Student: A tryptophan stands out in the target's first helix, among a run of leucines and valines. The target is a DinB family protein from the Bacteroidota/Chlorobiota group, and the binder is a 79-residue minibinder.

Target sequence: MFKINSWFLLSAVLFVTSAGLAEQPIFVKEFLGQADFVKSRLLQLAEAMPEDKYNWTPGEGVRTVGEVYMHAAESNYYMLSLIKGEKDYTEPPVSKSDKKTALESLEKSFDNLKETAAKFTDEDLNREIDAFGMKFTVRNFMVTILNHLHEHLGQSIAYARMNGVTPPWSKKGE

Starting binder: SFNPNEDVSEEEVLQYLREVIAVLMQVLATIAQIRKLPPGSDERDRLFDKLAALRAKAIKMGFTLKAMVDKLNEQLDAQ

Predicted complex (target, then binder):
């Protein structure tokens, strides 16, 4: 009777249990780093803007300070819904754009964006979606998410300076 | 539960092996389910949690299986 090779059995078990274990894609790591960058800057600006400036706008029909932050937060959920293929996505129940609401919404929406994207695989990144009348890979659509966030970061920097608020990361020039 | 200070039968080893195989099949089935779901869906997130628990269970059982086989082999050598 043959003796059973216990190391072979253990190795086989470990091999099967590691099935589907892939390192987080480099693109996902870079996306999360860029998302952290824009999150940090939007939160710093939102914190530095006085409460009484949150209804300020540069012109009629243009989003106010608070509305820009809420739009960025809502877009984090909406853009993910397009990747998920969610037909009936519903915005979180946020009805205000005051400073407290904007800070909370930015934080929560970025945490959700990052937690969701952190689980994407290379297979996921290669999937195609239809958005805005165009075809995207998930990878390329994630670039679009970052582009949109940085558009509103640029807008928010301009809003801050127009209201006499120096972005916190720029204060070295005082 | 396996006691390394007690003799083990061939039947006990084979039954535990069947239990290990059942857990490994659950790992593979869970991976297959995950691959069918959209990235980021709530159900897919729940399946990733299940998969982590199943992997941890399978690893622990794999080491127990090894210990049981080592014990059985010692007993066979003593004959």
């Amino acid at each position: 009777m043959f003796k059973i090779n216990s190391w072979f059995l253990l190795s086989a078990v470990l091999f099967v249990t590691s099935a589907g274990l892939a390192e987080q894609p480099i693109f996902v790591k870079e996306f999360l780093g860029q998302a952290d960058f824009v999150k940090s800057r939007l939160l710093q600006l939102a914190e530095a803007m006085p409460e009484d400036k949150y209804n300020w706008t540069p012109g009629e029909g243009v989003r106010t300070v608070g509305e820009v932050y809420m739009h960025a937060a809502e877009s984090n959920y909406y853009m993910l819904s397009l990747i998920k293929g969610e037909k009936d996505y519903t915005e979180p129940p946020v009805s205000k754009s005051d400073k407290k609401t904007a800070l909370e919404s930015l934080e929560k929406s970025f945490d959700n964006l990052k937690e969701t994207a952190a689980k994407f695989t290379d297979e996921d990144l290669n999937r195609e979606i239809d958005a805005f009348g165009m075809k995207f890979t998930v990878r390329n659509f994630m670039v679009t998410i970052l582009n949109h966030l940085h558009e509103h970061l640029g807008q928010s920097i301009a809003y801050a300076r127009m209201n006499g608020v120096t972005p916190p990361w720029s204060k070295k020039g005082e | 539960s396996f006691n390394p200070n007690e003799d083990v039968s061939e039947e006990e080893v084979l039954q535990y092996l069947r239990e290990v195989i059942a857990v490994l099949m659950q790992v593979l089935a869970t991976i297959a389910q995950i691959r069918k779901l959209p990235p980021g869906s709530d159900e897919r997130d729940r399946l990733f949690d299940k998969l982590a628990a199943l992997r941890a269970k399978a690893i622990k059982m794999g080491f127990t299986l090894k210990a049981m086989v080592d014990k059985l082999n010692e007993q066979l050598d003593a004959q």

How do they meet?

Tutor: That tryptophan is W7. Both binder helices lie along the greasy target stretch from W7 to L21, while the loop between them approaches the target's K119, D124 and R127. Every structure and outcome here is computed, and none is measured. Each variant is compared with the parent, the best design so far.

Student: The first variant combines E11Q in binder helix 1 with F48R and F63A in helix 2. E11 has no steady target contact, F48 grazes the target's K119, and F63 rests on its L10. Should this set be avoided?

Tutor: No, it boosts predicted binding and becomes the parent. R48 hydrogen-bonds to the K119 backbone, A63 only brushes L10, and Q11 stays clear of the target. Arginine plausibly suits that polar patch better than phenylalanine, but the three replacements share the credit.

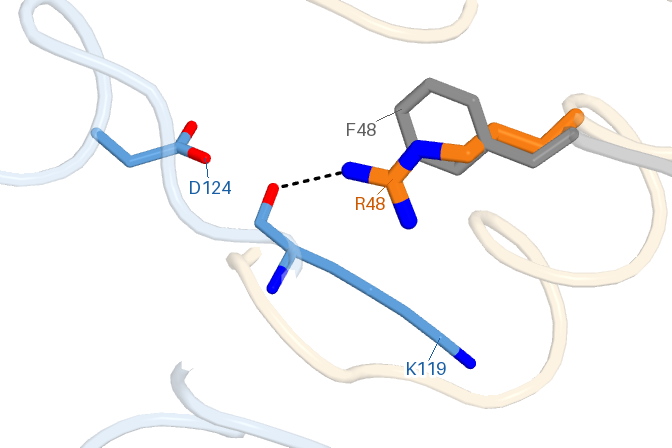
F48R beside the target's K119 and D124, with the old side chain gray, the new one orange and target residues blue. These views use one predicted model apiece and draw its polar contacts as dashes; the text follows the consensus of the predictions, so the two can differ.

Student: The binder's R35, in helix 1, lies against the target's E123, forms a salt bridge with it, and makes a backbone hydrogen bond to R127. Is R35Y likely to strengthen binding?

Tutor: No, it probably weakens it. Tyrosine keeps the packing and the backbone bond, but a neutral ring cannot form the salt bridge, which likely explains the loss.

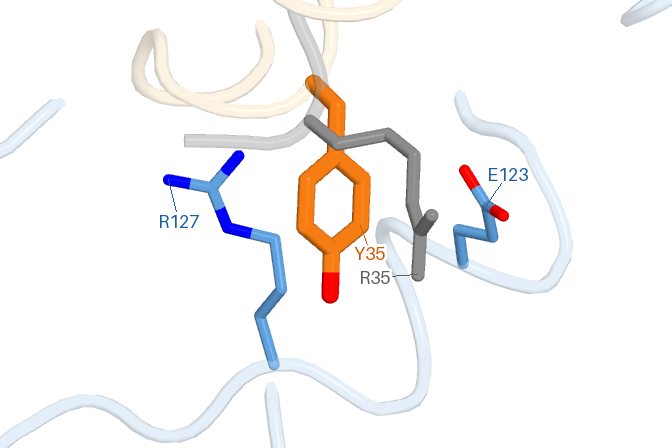
R35Y with the target's E123 and R127.

Student: L76, near the end of binder helix 2, touches the target's M1. How would you describe the impact of L76E?

Tutor: Negligible, most likely, so the parent stays. Glutamate loses the M1 contact, and the binder's R48 now rests against K119 without its hydrogen bond. Packing against the very tip of the target seems to matter little.

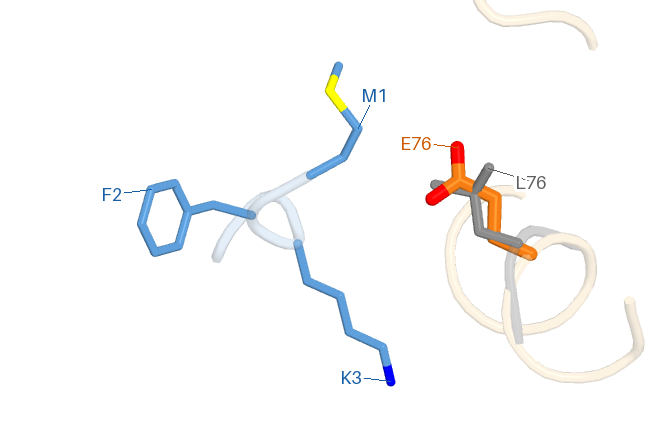
L76E with the target's M1, F2 and K3.

Student: R44, early in binder helix 2, forms a salt bridge with the target's D124 and sits close to its R127. Does the R44Q variant retain less predicted affinity than the parent?

Tutor: No, it holds more in the model, and it is carried forward. Q44 hydrogen-bonds to D124, and the binder's R48 trades its K119 bond for a salt bridge with that same aspartate. The binder's V20 also meets the target's V13. Glutamine probably relieves repulsion from R127 while R48 takes over the charge pairing.

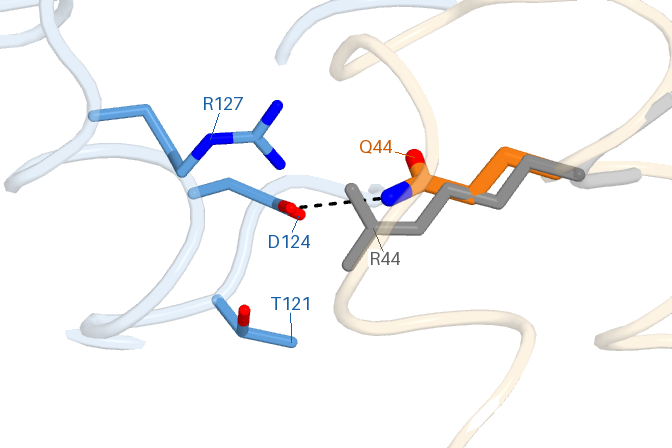
R44Q with the target's T121, D124 and R127.

Student: With the binder's R48 now paired with D124, would R48L be a step backward?

Tutor: Yes, predicted binding worsens sharply, and the binder no longer finds a reliable placement. Leucine offers neither a charge nor a side-chain hydrogen bond, so the D124 pairing looks like an anchor in this parent.

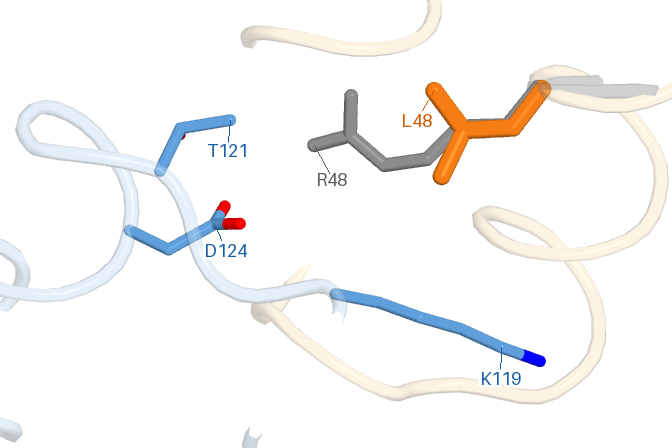
R48L laid onto the earlier design's pose, with the target's K119, T121 and D124.

Student: In binder helix 2, D45 forms a salt bridge with the target's K119, while L47 has no lasting target contact. Summarise the consequence of D45N with L47A.

Tutor: Enhanced binding is predicted, and this is the new parent. N45 only skims K119, and A47 stays out of contact. Elsewhere, the binder's E10 reaches the target's M1, and its K36 gains a backbone hydrogen bond to R127. The K119 salt bridge appears dispensable, though the local contacts don't explain the gain and neither replacement is isolated.

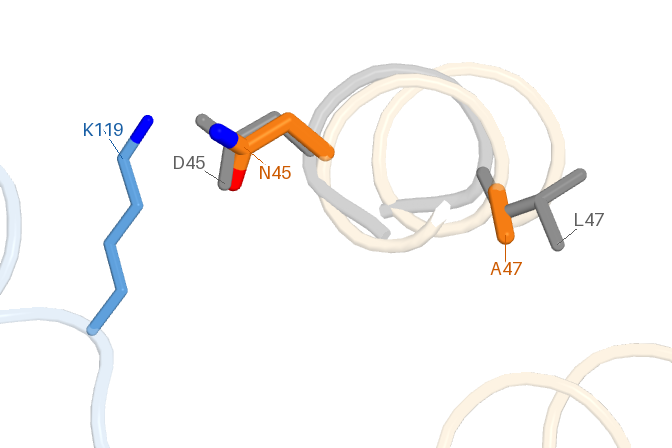
D45N and L47A with the target's K119.

Student: Also in helix 2, R55 hydrogen-bonds to the backbone of the target's T17 and A19 and leans on T17 and L21. K66 lies across the target's S6, W7 and L10. Should R55M with K66M be avoided?

Tutor: Yes, predicted binding drops. M55 touches T17, G20 and L21 but loses the hydrogen bonds, while M66 keeps lysine's partners. The binder's I31 gains G20, but I59 loses T17 and L76 loses M1. The missing bonds may matter, as may the charge at 66; this pair cannot separate them.

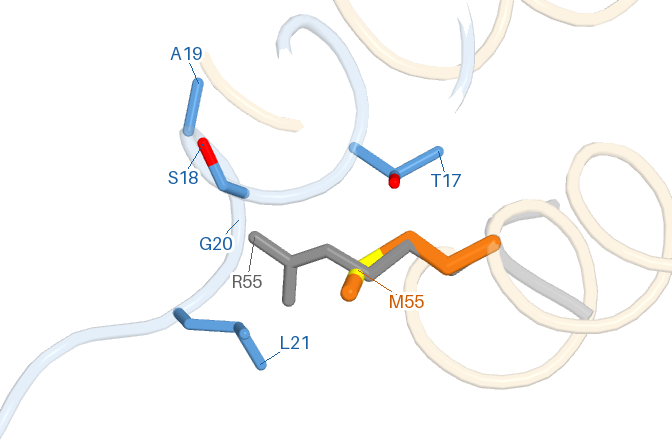
R55M with the target's T17 through L21.

Student: The binder's E10 touches the target's M1. G40, in the binder's loop, is just within reach of K84, T116 and F120, and L65 in helix 2 grazes L9. Are E10D, G40I and L65F together likely to strengthen binding?

Tutor: No, they probably weaken it greatly, and no trustworthy pose emerges. Glycine allows turns that a branched isoleucine resists, so G40I could distort the loop or crowd the target. The shorter aspartate or bulkier phenylalanine could also be responsible.

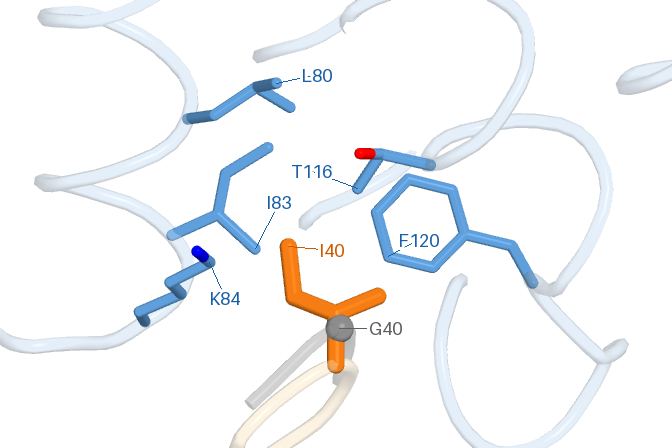
G40I with the target's L80, I83, K84, T116 and F120.

Student: Midway along binder helix 2, A58 lightly touches the target's V13 and T17, and I59 sits against L14 and T17. How would you describe the impact of A58V with I59Y?

Tutor: Negative, most likely. V58 now presses on T17, as does the binder's L24, and Y59 keeps isoleucine's partners. Those contacts don't explain the decline. Extra bulk may fit poorly between the helices, and valine is less comfortable in a helix than alanine.

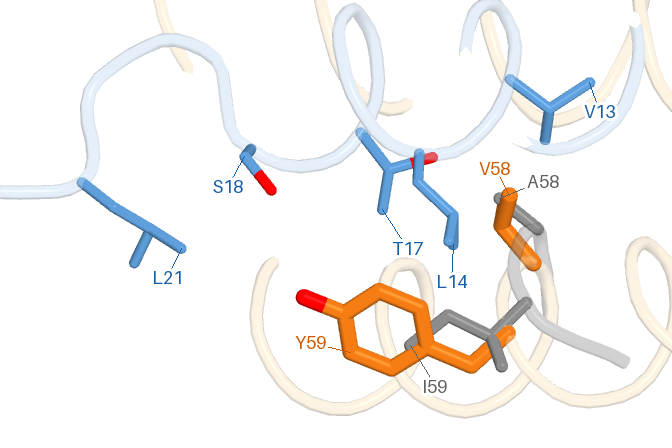
I59Y and A58V with the target's V13, L14, T17, S18 and L21.

Student: V27 in binder helix 1 brushes the target's V16 and T17, R55 bonds to the T17 and A19 backbone, and D77 in helix 2 pairs with the target's K3. Does a variant with V27Y, R55L and D77E retain less predicted affinity?

Tutor: No, it is expected to retain about the same, and the parent stands. L55 keeps only a contact with T17, but Y27 lies against T17 and G20 and hydrogen-bonds to their backbone. E77 preserves the salt bridge. The binder's I31 gains G20, while E10 loses M1 and I59 loses T17. Tyrosine may compensate for arginine, supplying backbone bonds from the other helix.

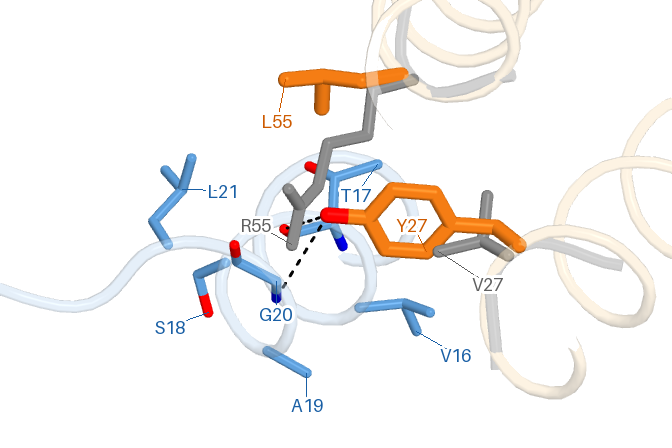
R55L and V27Y with the target's V16 through L21.

Student: Back to the binder's K66, across the target's S6, W7 and L10. Would K66F alone be a step backward?

Tutor: Yes, modelled binding worsens. Phenylalanine touches the same residues, so the contacts give no clear reason. Lysine's flexible chain with a charged tip may suit this spot better than a purely hydrophobic group, which would also fit the K66M variant.

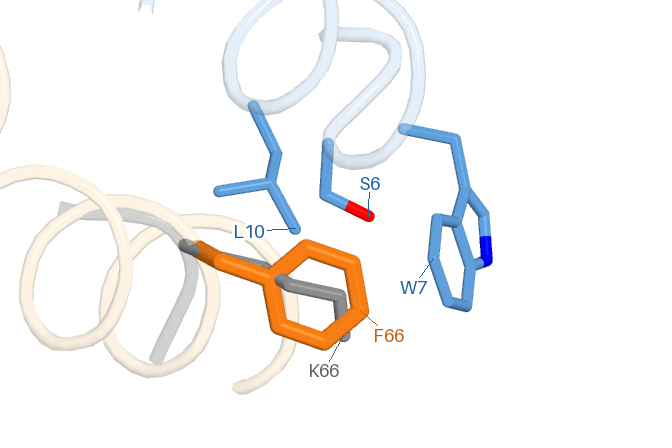
K66F with the target's S6, W7 and L10.

Student: K36, at the end of binder helix 1, makes a backbone hydrogen bond to the target's R127. Summarise the consequence of K36Q.

Tutor: Essentially unaltered binding is predicted, and the parent is kept. Q36 only grazes R127, so that bond seems to contribute little.

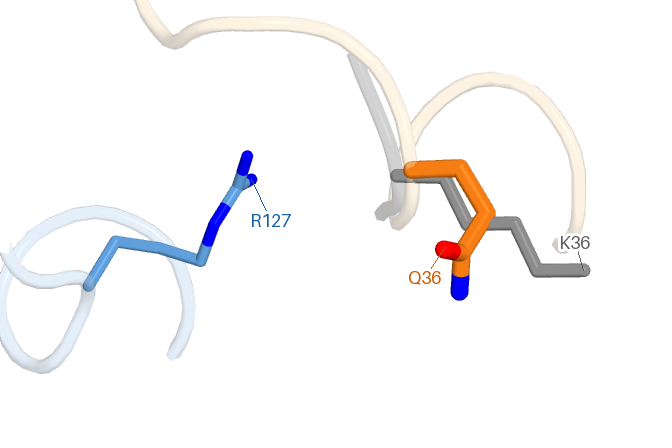
K36Q with the target's R127.

Student: In this parent, R48 both pairs with the target's D124 and bonds to the K119 backbone. R55 holds the T17 and A19 backbone, and L72, further along helix 2, has no steady target contact. Should R48Q, R55K and L72M be avoided as a set?

Tutor: Yes, predicted binding drops steeply. Q48 loses steady contact with the target, whereas K55 keeps the backbone bonds and gives up only L21. M72 gains the target's I4, and the binder's L76 gains K3. Given R48L, losing the arginine at 48 is the likeliest cause, though it isn't isolated here.

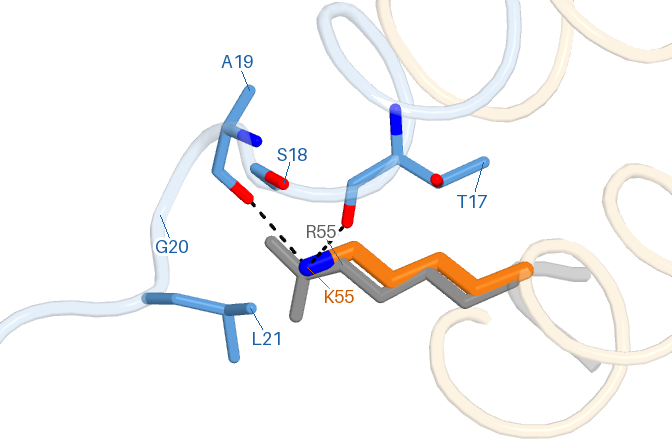
R55K with the target's T17 through L21.

Student: The binder's E10 touches M1, N45 skims K119, and K66 covers S6, W7 and L10. Are E10K, N45S and K66N together likely to strengthen binding?

Tutor: No, they probably weaken it a great deal. K10 and S45 make much the same contacts as before. N66 hydrogen-bonds to S6 and still touches L10, but loses W7. Asparagine may be too short to cover the tryptophan, although the charge reversal at 10 could also contribute.

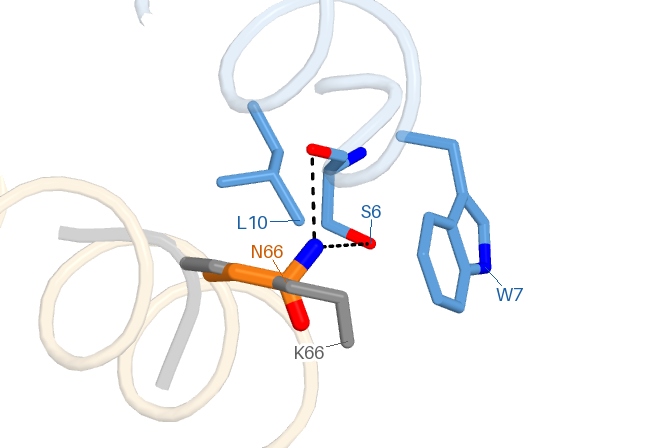
K66N with the target's S6, W7 and L10.

Student: V69 in binder helix 2 nestles against the target's I4 and S6, while E10 touches M1 and A58 brushes V13 and T17. How would you describe the impact of E10S, A58V and V69E together?

Tutor: Strongly negative, most likely, with no dependable bound arrangement. Putting a carboxylate against the greasy I4 is a plausible cause. However, A58V and changes at E10 also appear in other variants predicted to bind less well, so the blame is uncertain.

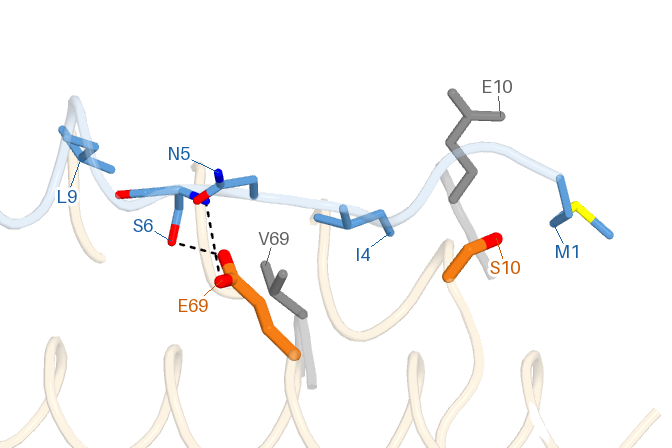
V69E and E10S with the target's M1, I4, N5, S6 and L9.

Student: Which design comes out best overall?

Tutor: The one carrying E11Q, R44Q, D45N, L47A, F48R and F63A. It is predicted to bind far better than the start, with a confidently modelled interface.

Its sequence: SFNPNEDVSEQEVLQYLREVIAVLMQVLATIAQIRKLPPGSDEQNRARDKLAALRAKAIKMGATLKAMVDKLNEQLDAQ

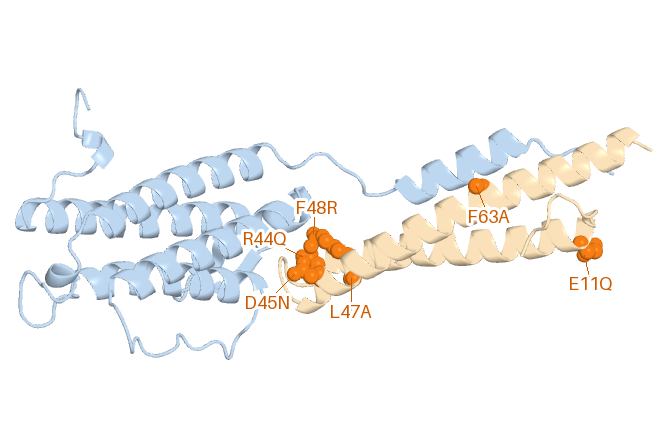
The final complex, with the target pale blue, the binder pale orange and side chains that differ from the start as orange spheres.

Student: So what does this target want from a binder?

Tutor: The predictions favor a hydrophobic middle with polar anchors. The binder's L24, L28, I31, I59 and V69 cover the target's V13, V16, A19, L14 and I4, and P39 rests against F120. Near the target's D124 and R127, they favor arginine at binder position 48, neutral glutamine at 44, and arginine over tyrosine at 35.

Lysine at 66 fares best against W7. The target's backbone around T17 appears to want a hydrogen-bond donor, either R55 or perhaps tyrosine at 27. The binder's D70, N73 and D77 add polar links to S6, I4 and K3, while positions 36 and 76 tolerate the replacements tried.

The clearest things to avoid are losing R48, restoring a positive charge at 44, and putting phenylalanine at 66. With less certainty, since these come from combined replacements, the predictions also discourage bulk at 40, 58, 59 or 65, changes at E10, and a charge at 69.